Client: What is the target, and where does the binder sit on it?

Consultant: The target is 8-oxo-dGTP diphosphatase, an enzyme that breaks down an oxidised nucleotide. The site combines hydrophobic and aromatic side chains on strands and loops with several glutamates and a few basic residues. The structures are computed, so read every effect on binding as a prediction rather than a measurement.

Client: The target sequence is: MKQIEVVAAIICNGGKIFATQRGYGEWKDWWEFPGGKIEIGESPEQALCREIREELATEISVGKLLHTVEYDYPHFHLTMHCYLCKVESGNLTLLEHEAAKWLSLDNLHSVNWLPADREVLEYLEK

The starting binder, a nanobody, is: QVQLQESGGGLVQAGGSLRLSCTTSGFTFKGRTLSWFRQAPGEEREFVGAISKRTGSTDYADSVKGRFTISRDNAKNTFYLQMNSLKTEDTAVYYCAAGRGHWWWFYSTKEPHYWGQGTQVTVSS

Here is the predicted structure of the unmutated complex.
Amino acid sequence: MKQIEVVAAIICNGGKIFATQRGYGEWKDWWEFPGGKIEIGESPEQALCREIREELATEISVGKLLHTVEYDYPHFHLTMHCYLCKVESGNLTLLEHEAAKWLSLDNLHSVNWLPADREVLEYLEK
Amino acid sequence: QVQLQESGGGLVQAGGSLRLSCTTSGFTFKGRTLSWFRQAPGEEREFVGAISKRTGSTDYADSVKGRFTISRDNAKNTFYLQMNSLKTEDTAVYYCAAGRGHWWWFYSTKEPHYWGQGTQVTVSS
């Protein structure tokens, strides 16, 4: 089974986290944390900053690693390293996703998360 | 509007080689992934391989690894599928495709935003 290793941004502001909705593909209309693959020569922070610029036209600062998810999708195994992040500049402009929401911690389950991303929620709830 | 046009298909003997081209056009094209799919008669369209437009990183279906190579020529807005050591089971219509998503989702035919018209490749024994 193909092994895919990615980084994901849990962008926080005012006790809320930023969730994005996929606009195409097999999981269209399902919700995820934005991110992507670490490229050769990048640190996890560099990869995440690059991906968020590409997807949201936004500069972020990357904080601590919250959790790493291991999940088997039908066609690949996903390893997803989830980092707590804050917005440094930009307006979280949706360049790829069809919608987005700021979710409070008591409202995290109000959207249909992709299976791997759903596993992260328990680490945000205390 | 983004358009994709394949060329280079044809008849080739087993063990031979063939090179397909896909020319991309469109002022607003923002695709992240360029890819090849193929469809044999009576079968569903299947993933062949993909290339990241930005980095040139590639991935391939297991059935073609070591025999097929995807490359790009950014100056010509063209990417290629080099097919070596062809087998009769490689006979199919080959489609180029493109989309905004990451290449690891491209096993699904729902991932590409844009498709070419297809070019026939026939491998004779």
């Amino acid at each position: 089974m193909k092994q895919i290793e990615v980084v994901a941004a849990i962008i926080c502001n005012g006790g809320k986290i930023f969730a994005t909705q996929r606009g195409y593909g097999e999981w269209k209309d399902w919700w995820e944390f934005p991110g992507g693959k670490i490229e050769i020569g990048e640190s996890p922070e560099q990869a995440l900053c690059r991906e968020i610029r590409e997807e949201l036209a936004t500069e972020i600062s990357v904080g601590k690693l919250l959790h790493t998810v291991e999940y088997d999708y039908p066609h690949f195994h996903l390893t997803m390293h989830c980092y707590l992040c804050k917005v440094e500049s930009g307006n979280l402009t949706l360049l790829e996703h069809e919608a987005a929401k700021w979710l409070s911690l008591d409202n995290l389950h109000s959207v249909n998360w992709l299976p791997a991303d759903r596993e992260v929620l328990e680490y945000l709830e205390k | 509007q983004v358009q994709l046009q394949e060329s280079g298909g044809g008849l080739v003997q087993a063990g031979g080689s063939l090179r397909l081209s896909c020319t991309t056009s469109g002022f607003t094209f923002k695709g992240r992934t360029l890819s090849w799919f193929r469809q044999a008669p009576g079968e569903e369209r299947e993933f062949v391989g993909a290339i990241s437009k930005r980095t040139g990183s590639t991935d391939y279906a297991d059935s073609v690894k070591g025999r097929f190579t995807i490359s790009r020529d950014n100056a010509k807005n063209t990417f290629y599928l080099q097919m070596n050591s062809l087998k009769t089971e490689d006979t199919a219509v080959y489609y180029c495709a493109a989309g905004r998503g990451h290449w690891w989702w491209f096993y699904s035919t729902k991932e590409p935003h844009y498709w070419g018209q297809g070019t026939q490749v026939t491998v004779s024994s």

How are the variants compared?

Consultant: Each step is judged against the parent sequence, meaning the best design so far. Numbering is sequential along each chain and follows no antibody scheme.

Client: Begin with Thr109→Glu in the binder's CDR3 loop, where threonine has no steady target contact. Is the variant expected to keep, gain or lose binding?

Consultant: It is likely to lose binding, and it has no reliable placement on the target. The contacts do not explain why.

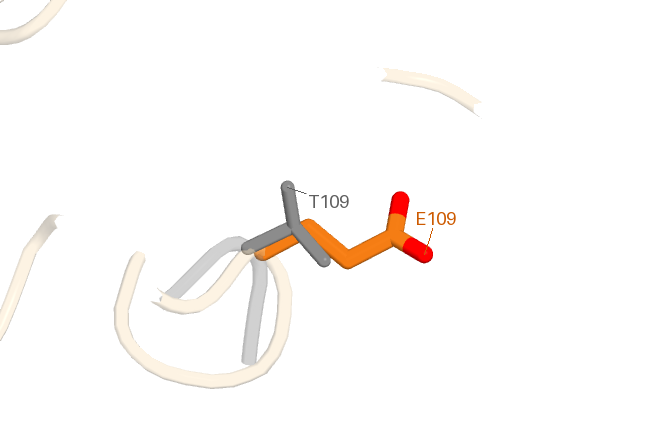
Thr109→Glu, with the old side chain gray and the new one orange; target residues, blue in close-ups, are too distant to appear here. In every panel, a dashed line is a polar contact in that particular model; a bond that most other predictions lack is treated as absent in the text.

Client: Lys110 in CDR3 rests against target Gly25, and their backbones share a hydrogen bond. Would you categorise Lys110→Gly as affinity-enhancing, affinity-reducing or affinity-neutral?

Consultant: Affinity-reducing, by prediction, with no dependable bound structure. Glycine can still form backbone hydrogen bonds, so the cost may lie in lost packing or a floppier loop.

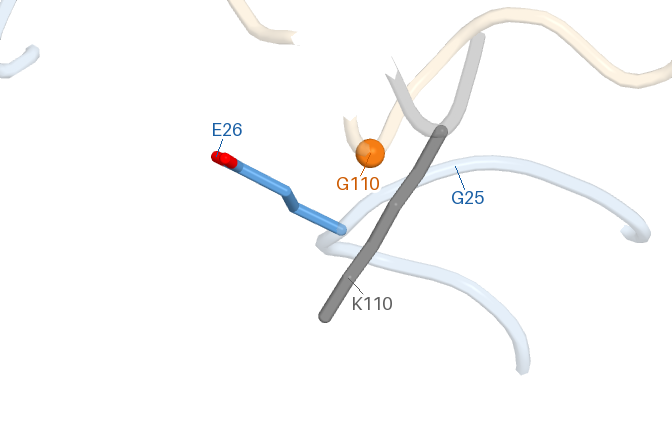
Lys110→Gly beside target Gly25 and Glu26.

Client: Tyr107→Phe alters a CDR3 ring lying against target His75 and Phe76. A colleague wonders how its binding compares with that of the parent sequence.

Consultant: It is predicted to bind more poorly, and its position is uncertain. Only the hydroxyl is removed, which suggests that this group matters, although the contacts show no specific partner for it.

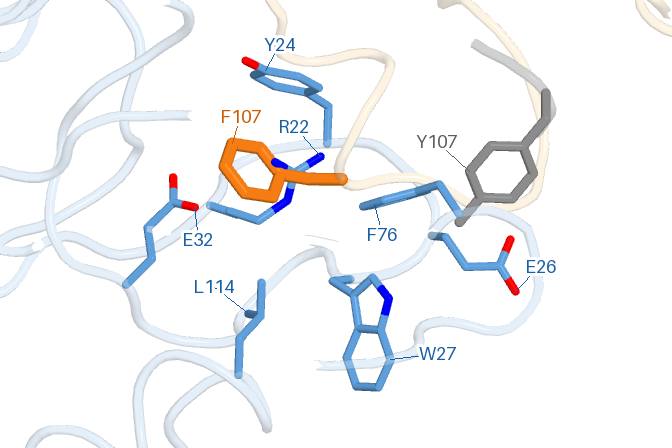
Tyr107→Phe overlaid on the parent pose, with target residues including Arg22, Glu26, Trp27 and Phe76.

Client: Trp103 in CDR3 leans on target Ile4 and Lys37. Is Trp103→Val an improvement?

Consultant: No, it is predicted to be on par, so the parent sequence stays. Valine makes no lasting target contact, while binder Arg32 gains a salt bridge to target Glu54. Either the large ring contributes little or the new bridge offsets its loss.

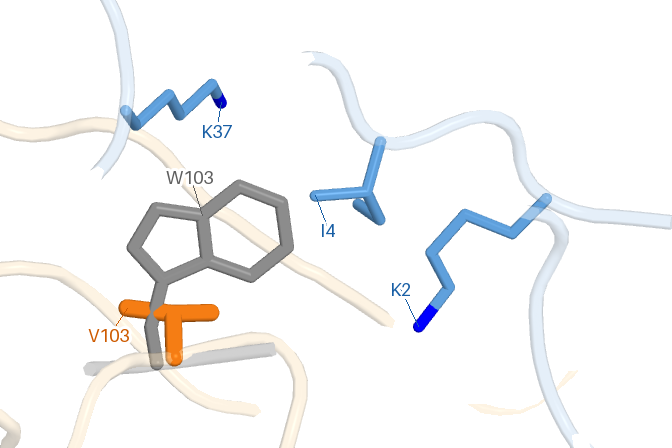
Trp103→Val near target Lys2, Ile4 and Lys37.

Client: Trp103→Gln replaces that same ring with a polar side chain. Should it keep, gain or lose binding?

Consultant: It is likely to keep it, and the change is not carried forward. Glutamine only grazes target Lys37, and binder Ser108 now nestles against target Glu26. With two such different replacements tolerated, the tryptophan's packing looks dispensable.

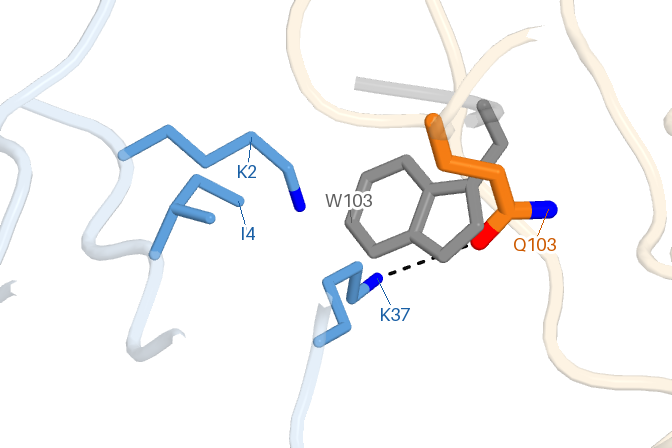
Trp103→Gln near target Lys2, Ile4 and Lys37.

Client: Glu111 in CDR3 forms a salt bridge with target Arg22 and contacts target Tyr24. How would you categorise Glu111→Tyr?

Consultant: As affinity-reducing in the prediction, which yields no trustworthy pose. A neutral ring cannot replace the charge pairing with Arg22, and its bulk may fit poorly.

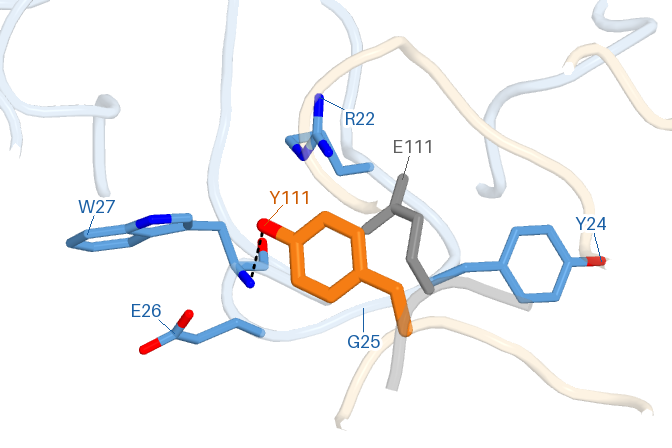
Glu111→Tyr with target Arg22, Tyr24, Gly25, Glu26 and Trp27.

Client: Glu111→Asp shortens the side chain that reaches target Arg22 and Tyr24. My colleague asks whether binding is weaker, stronger or comparable.

Consultant: It is expected to be weaker, again without a settled pose. Negative charge alone seems insufficient, and glutamate's extra reach probably matters in this parent sequence.

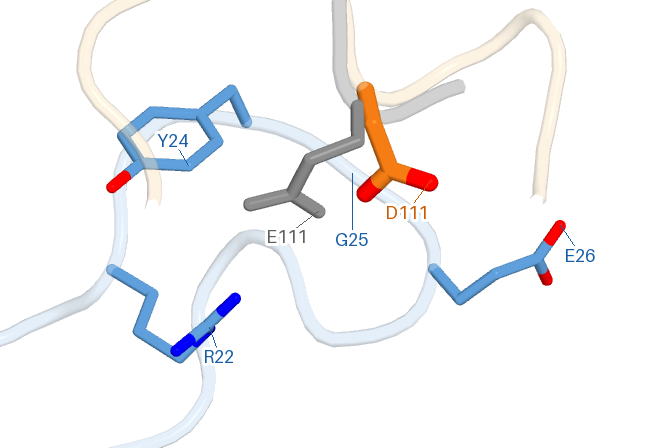
Glu111→Asp with target Arg22, Tyr24, Gly25 and Glu26.

Client: His113 in CDR3 sits against target Tyr24. Is His113→Asp an improvement?

Consultant: Yes, a large predicted improvement, and this becomes the parent sequence. Aspartate hardly reaches Tyr24, but binder Arg32 now hydrogen-bonds to that tyrosine, and binder Arg100 to the backbone of target Gly23. Binder His102 loses its hydrogen bond to the backbone of target Gly35, and binder Glu111 its bridge to target Arg22. The benefit may be indirect, with a small acidic residue helping to position the binder's arginines.

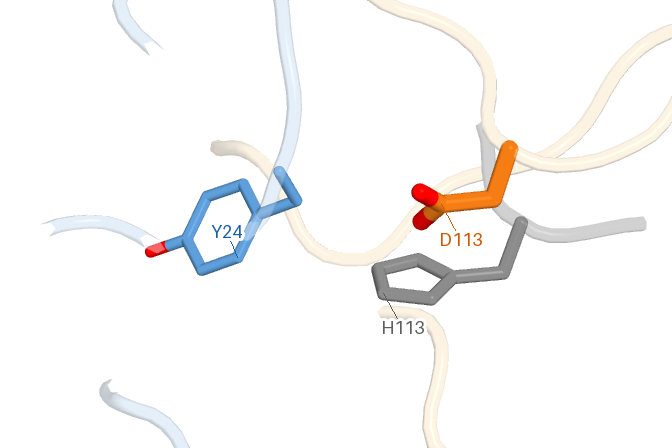
His113→Asp beside target Tyr24.

Client: Lys53→Arg comes together with Trp104→Tyr. Lys53 in CDR2 has no steady partner, while Trp104 in CDR3 covers target Ile4, Val6, Lys37 and Phe76. Does the pair keep, gain or lose binding?

Consultant: It is likely to keep it, and neither change is retained. Arg53 finds no partner either, and Tyr104 holds the same contacts except Val6. Binder Arg32 trades its bond to target Tyr24 for a salt bridge to Glu51, and binder Arg100 gains a hydrogen bond to the backbone of target Glu96. A smaller aromatic ring apparently suffices in this combination.

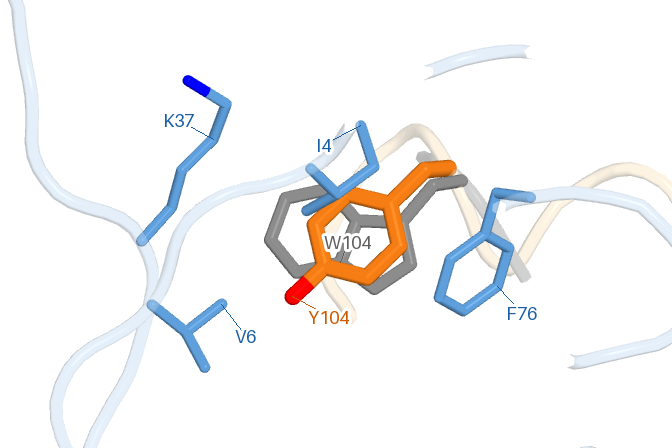
Trp104→Tyr with target Ile4, Val6, Lys37 and Phe76.

Client: Categorise Arg32→His with Trp105→Tyr. Arg32 in CDR1 hydrogen-bonds to target Tyr24 and pairs with Glu96. Trp105 in CDR3 lies among target Arg22, Trp27, Tyr73, Phe76 and Leu114.

Consultant: Strongly affinity-reducing, as modelled, with no credible bound arrangement. Tyrosine may underfill that largely aromatic pocket, and histidine is shorter than arginine and mostly uncharged. Either change could be responsible.

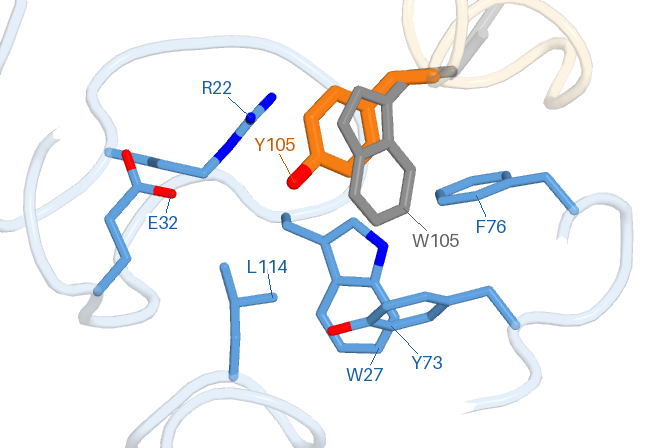
Trp105→Tyr among target Arg22, Trp27, Glu32, Tyr73, Phe76 and Leu114.

Client: My colleague asks how Thr55→Ser with Trp105→Phe compares. Thr55 in CDR2 just brushes target Glu39, and Trp105 occupies the pocket we have described.

Consultant: The variant is predicted to bind far more poorly and cannot be placed reliably. Both steps that shrink Trp105 fare badly, suggesting that the pocket favors tryptophan's broad double ring, though neither tests that change alone.

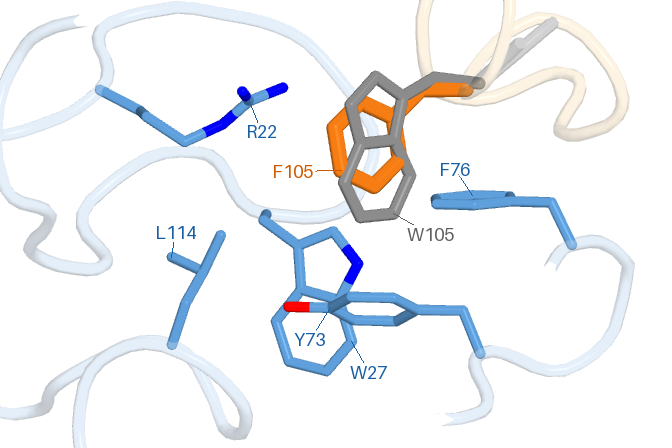
Trp105→Phe among target Arg22, Trp27, Tyr73, Phe76 and Leu114.

Client: Is Asp59→Ser with Trp104→Tyr an improvement? Asp59 in CDR2 lightly contacts target Lys2, and Trp104 still covers target Ile4, Val6, Lys37 and Phe76.

Consultant: No, it is a large predicted setback, with no convincing pose. Since Tyr104 is tolerated alongside Arg53, suspicion falls on losing the negative charge near Lys2, or on the two changes compounding each other.

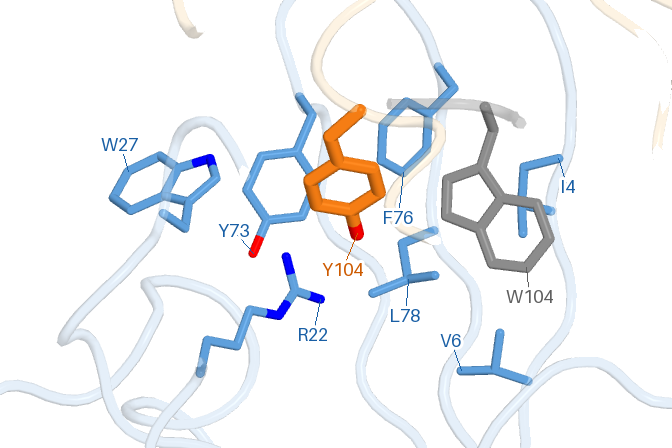
Trp104→Tyr overlaid on the parent pose, with target residues including Ile4, Val6, Tyr73 and Phe76.

Client: Take Lys110→Leu with Asp113→Phe. Binder Lys110 now lies against target Glu26, and Asp113 skims target Tyr24. Is binding kept, gained or lost?

Consultant: Much of it is likely to be lost, and the pose is unresolved. Both charged side chains become hydrophobic. That may remove an attraction to Glu26 or crowd the area around Tyr24, but the effects cannot be separated.

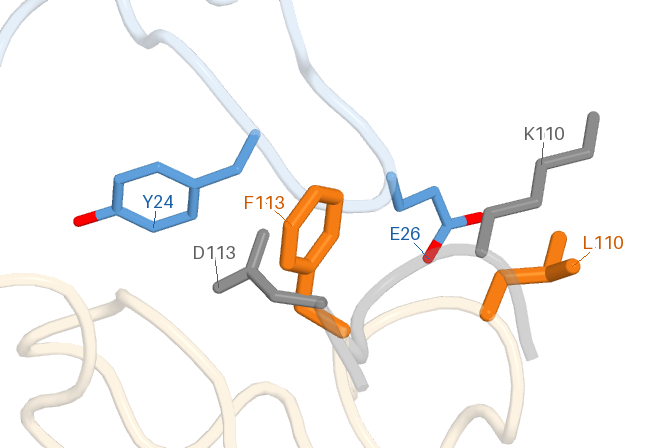
Lys110→Leu and Asp113→Phe with target Tyr24 and Glu26.

Client: Which category fits Phe29→Val with Arg54→Phe? Phe29 in CDR1 has no steady target contact. Arg54 in CDR2 forms a salt bridge with target Glu39 and sits near target Arg50.

Consultant: Affinity-enhancing, by prediction, and both changes enter the parent sequence. Val29 makes no steady contact, while Phe54 rests on target Glu54. Binder Lys53 gains a salt bridge to target Glu96, binder Thr55 a hydrogen bond to target Glu39, and the backbone of framework Tyr60 one to target Lys2. Binder Arg32 lets go of target Tyr24 and Glu96, and binder Arg100 of target Gly23. Relief of the repulsion between Arg54 and Arg50 is a plausible reason, but Val29 could also contribute by reshaping its loop.

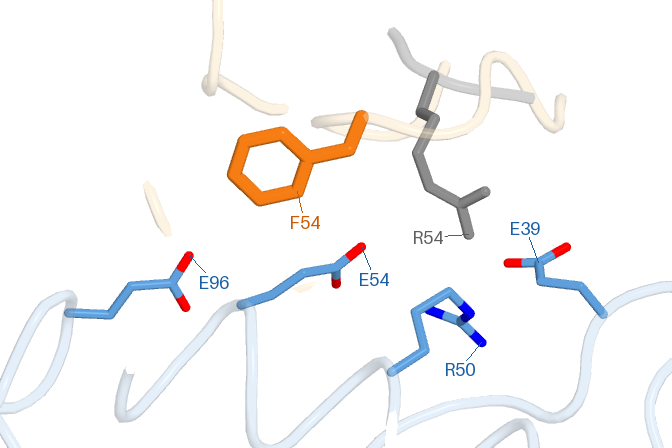
Arg54→Phe with target Glu39, Arg50, Glu54 and Glu96.

Client: Ser57 in CDR2 hydrogen-bonds to target Glu39. In this parent sequence, His102 in CDR3 bonds to target Glu55 and the Gly35 backbone. What should my colleague expect of Ser57→Asn with His102→Tyr?

Consultant: Far poorer predicted binding. Asn57 scarcely meets target Lys37, while Tyr102 lies against that lysine and hydrogen-bonds to its backbone and to target Glu51. The binder shifts, and its Lys53, Phe54 and Thr55 lose their respective links to Glu96, Glu54 and Glu39. The longer tyrosine may displace the binder, or asparagine may unsettle CDR2. New local bonds evidently need not repay losses elsewhere.

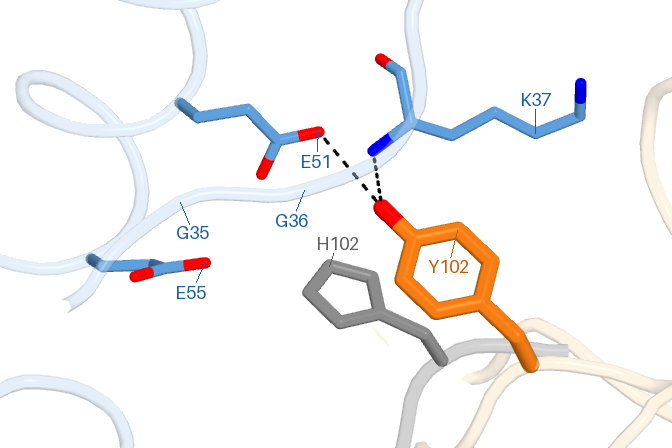
His102→Tyr with target Gly35, Gly36, Lys37, Glu51 and Glu55.

Client: Arg100 in CDR3 lies along target Tyr24 and hydrogen-bonds to the backbone of target Leu95. Is Arg100→Gly an improvement?

Consultant: No, it is predicted to be much worse. Glycine holds no steady contact, the binder moves, and its Lys53 loses the bridge to target Glu96. The long arginine probably acts as an anchor, and glycine may also loosen the loop.

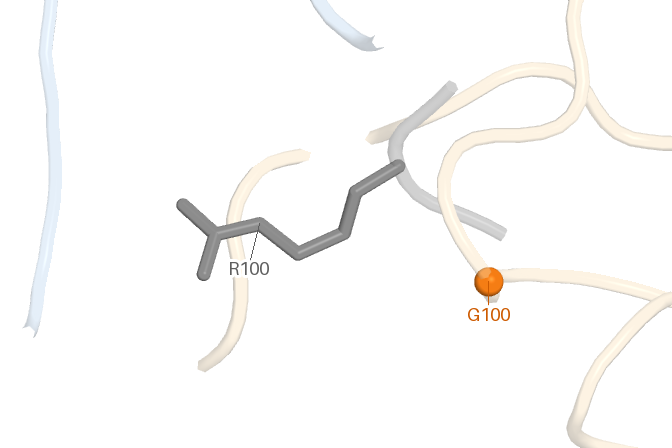
Arg100→Gly, with the parent binder overlaid on the variant's pose and no target residue close enough to draw.

Client: Binder Tyr107 now contacts target Lys2, His75 and Phe76. Would Tyr107→Pro keep, gain or lose binding?

Consultant: It is likely to lose a great deal, and no clear pose emerges. Proline removes both ring and hydroxyl of the tyrosine and restricts the backbone, which may distort CDR3.

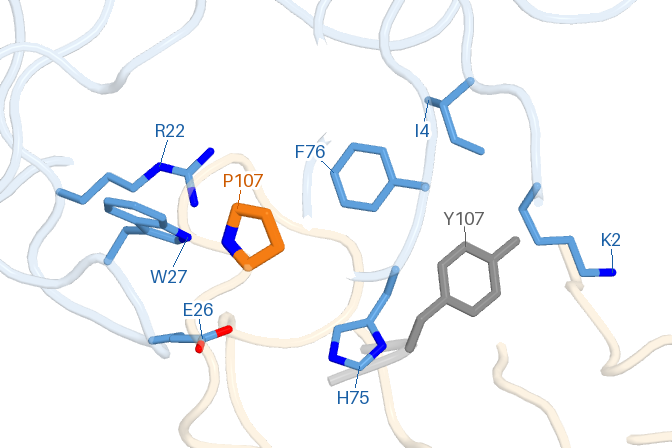
Tyr107→Pro overlaid on the parent pose, with target residues including Lys2, His75 and Phe76.

Client: Which design ranks best overall?

Consultant: The one carrying Phe29→Val, Arg54→Phe and His113→Asp. It is predicted to bind far better than the start, with moderate confidence in its modelled interface. Its sequence is: QVQLQESGGGLVQAGGSLRLSCTTSGFTVKGRTLSWFRQAPGEEREFVGAISKFTGSTDYADSVKGRFTISRDNAKNTFYLQMNSLKTEDTAVYYCAAGRGHWWWFYSTKEPDYWGQGTQVTVSS

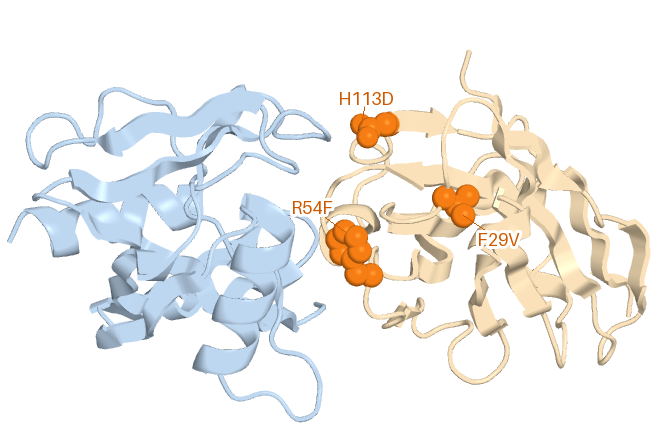
The final complex, with the target pale blue, the binder pale orange and the side chains that differ from the start as orange spheres.

Client: What does this target want from a binder?

Consultant: The predictions favor an aromatic CDR3 core: tryptophan at 105 in the pocket around target Trp27, Tyr73 and Phe76, a large aromatic at 104 over target Ile4 and Val6, and tyrosine at 107 against target His75. Position 103 is more forgiving, accepting valine or glutamine.

Around that core, they favor binder Arg100 reaching target Tyr24 and Leu95, binder His102 bonding to target Gly35 and Glu55, binder Lys110 and Glu111 beside target Glu26, and a small acidic residue at 113. In CDR2, the favored design pairs Lys53 with target Glu96 and Asp59 with target Lys2, offers hydroxyls at 55 and 57 to target Glu39, and has an uncharged ring at 54.

They argue against glycine at 100 or 110, phenylalanine or proline at 107, glutamate at 109, and aspartate or tyrosine at 111. More tentatively, because the evidence comes from paired changes, they discourage a smaller ring at 105, a larger one at 102, and a positive charge facing target Arg50.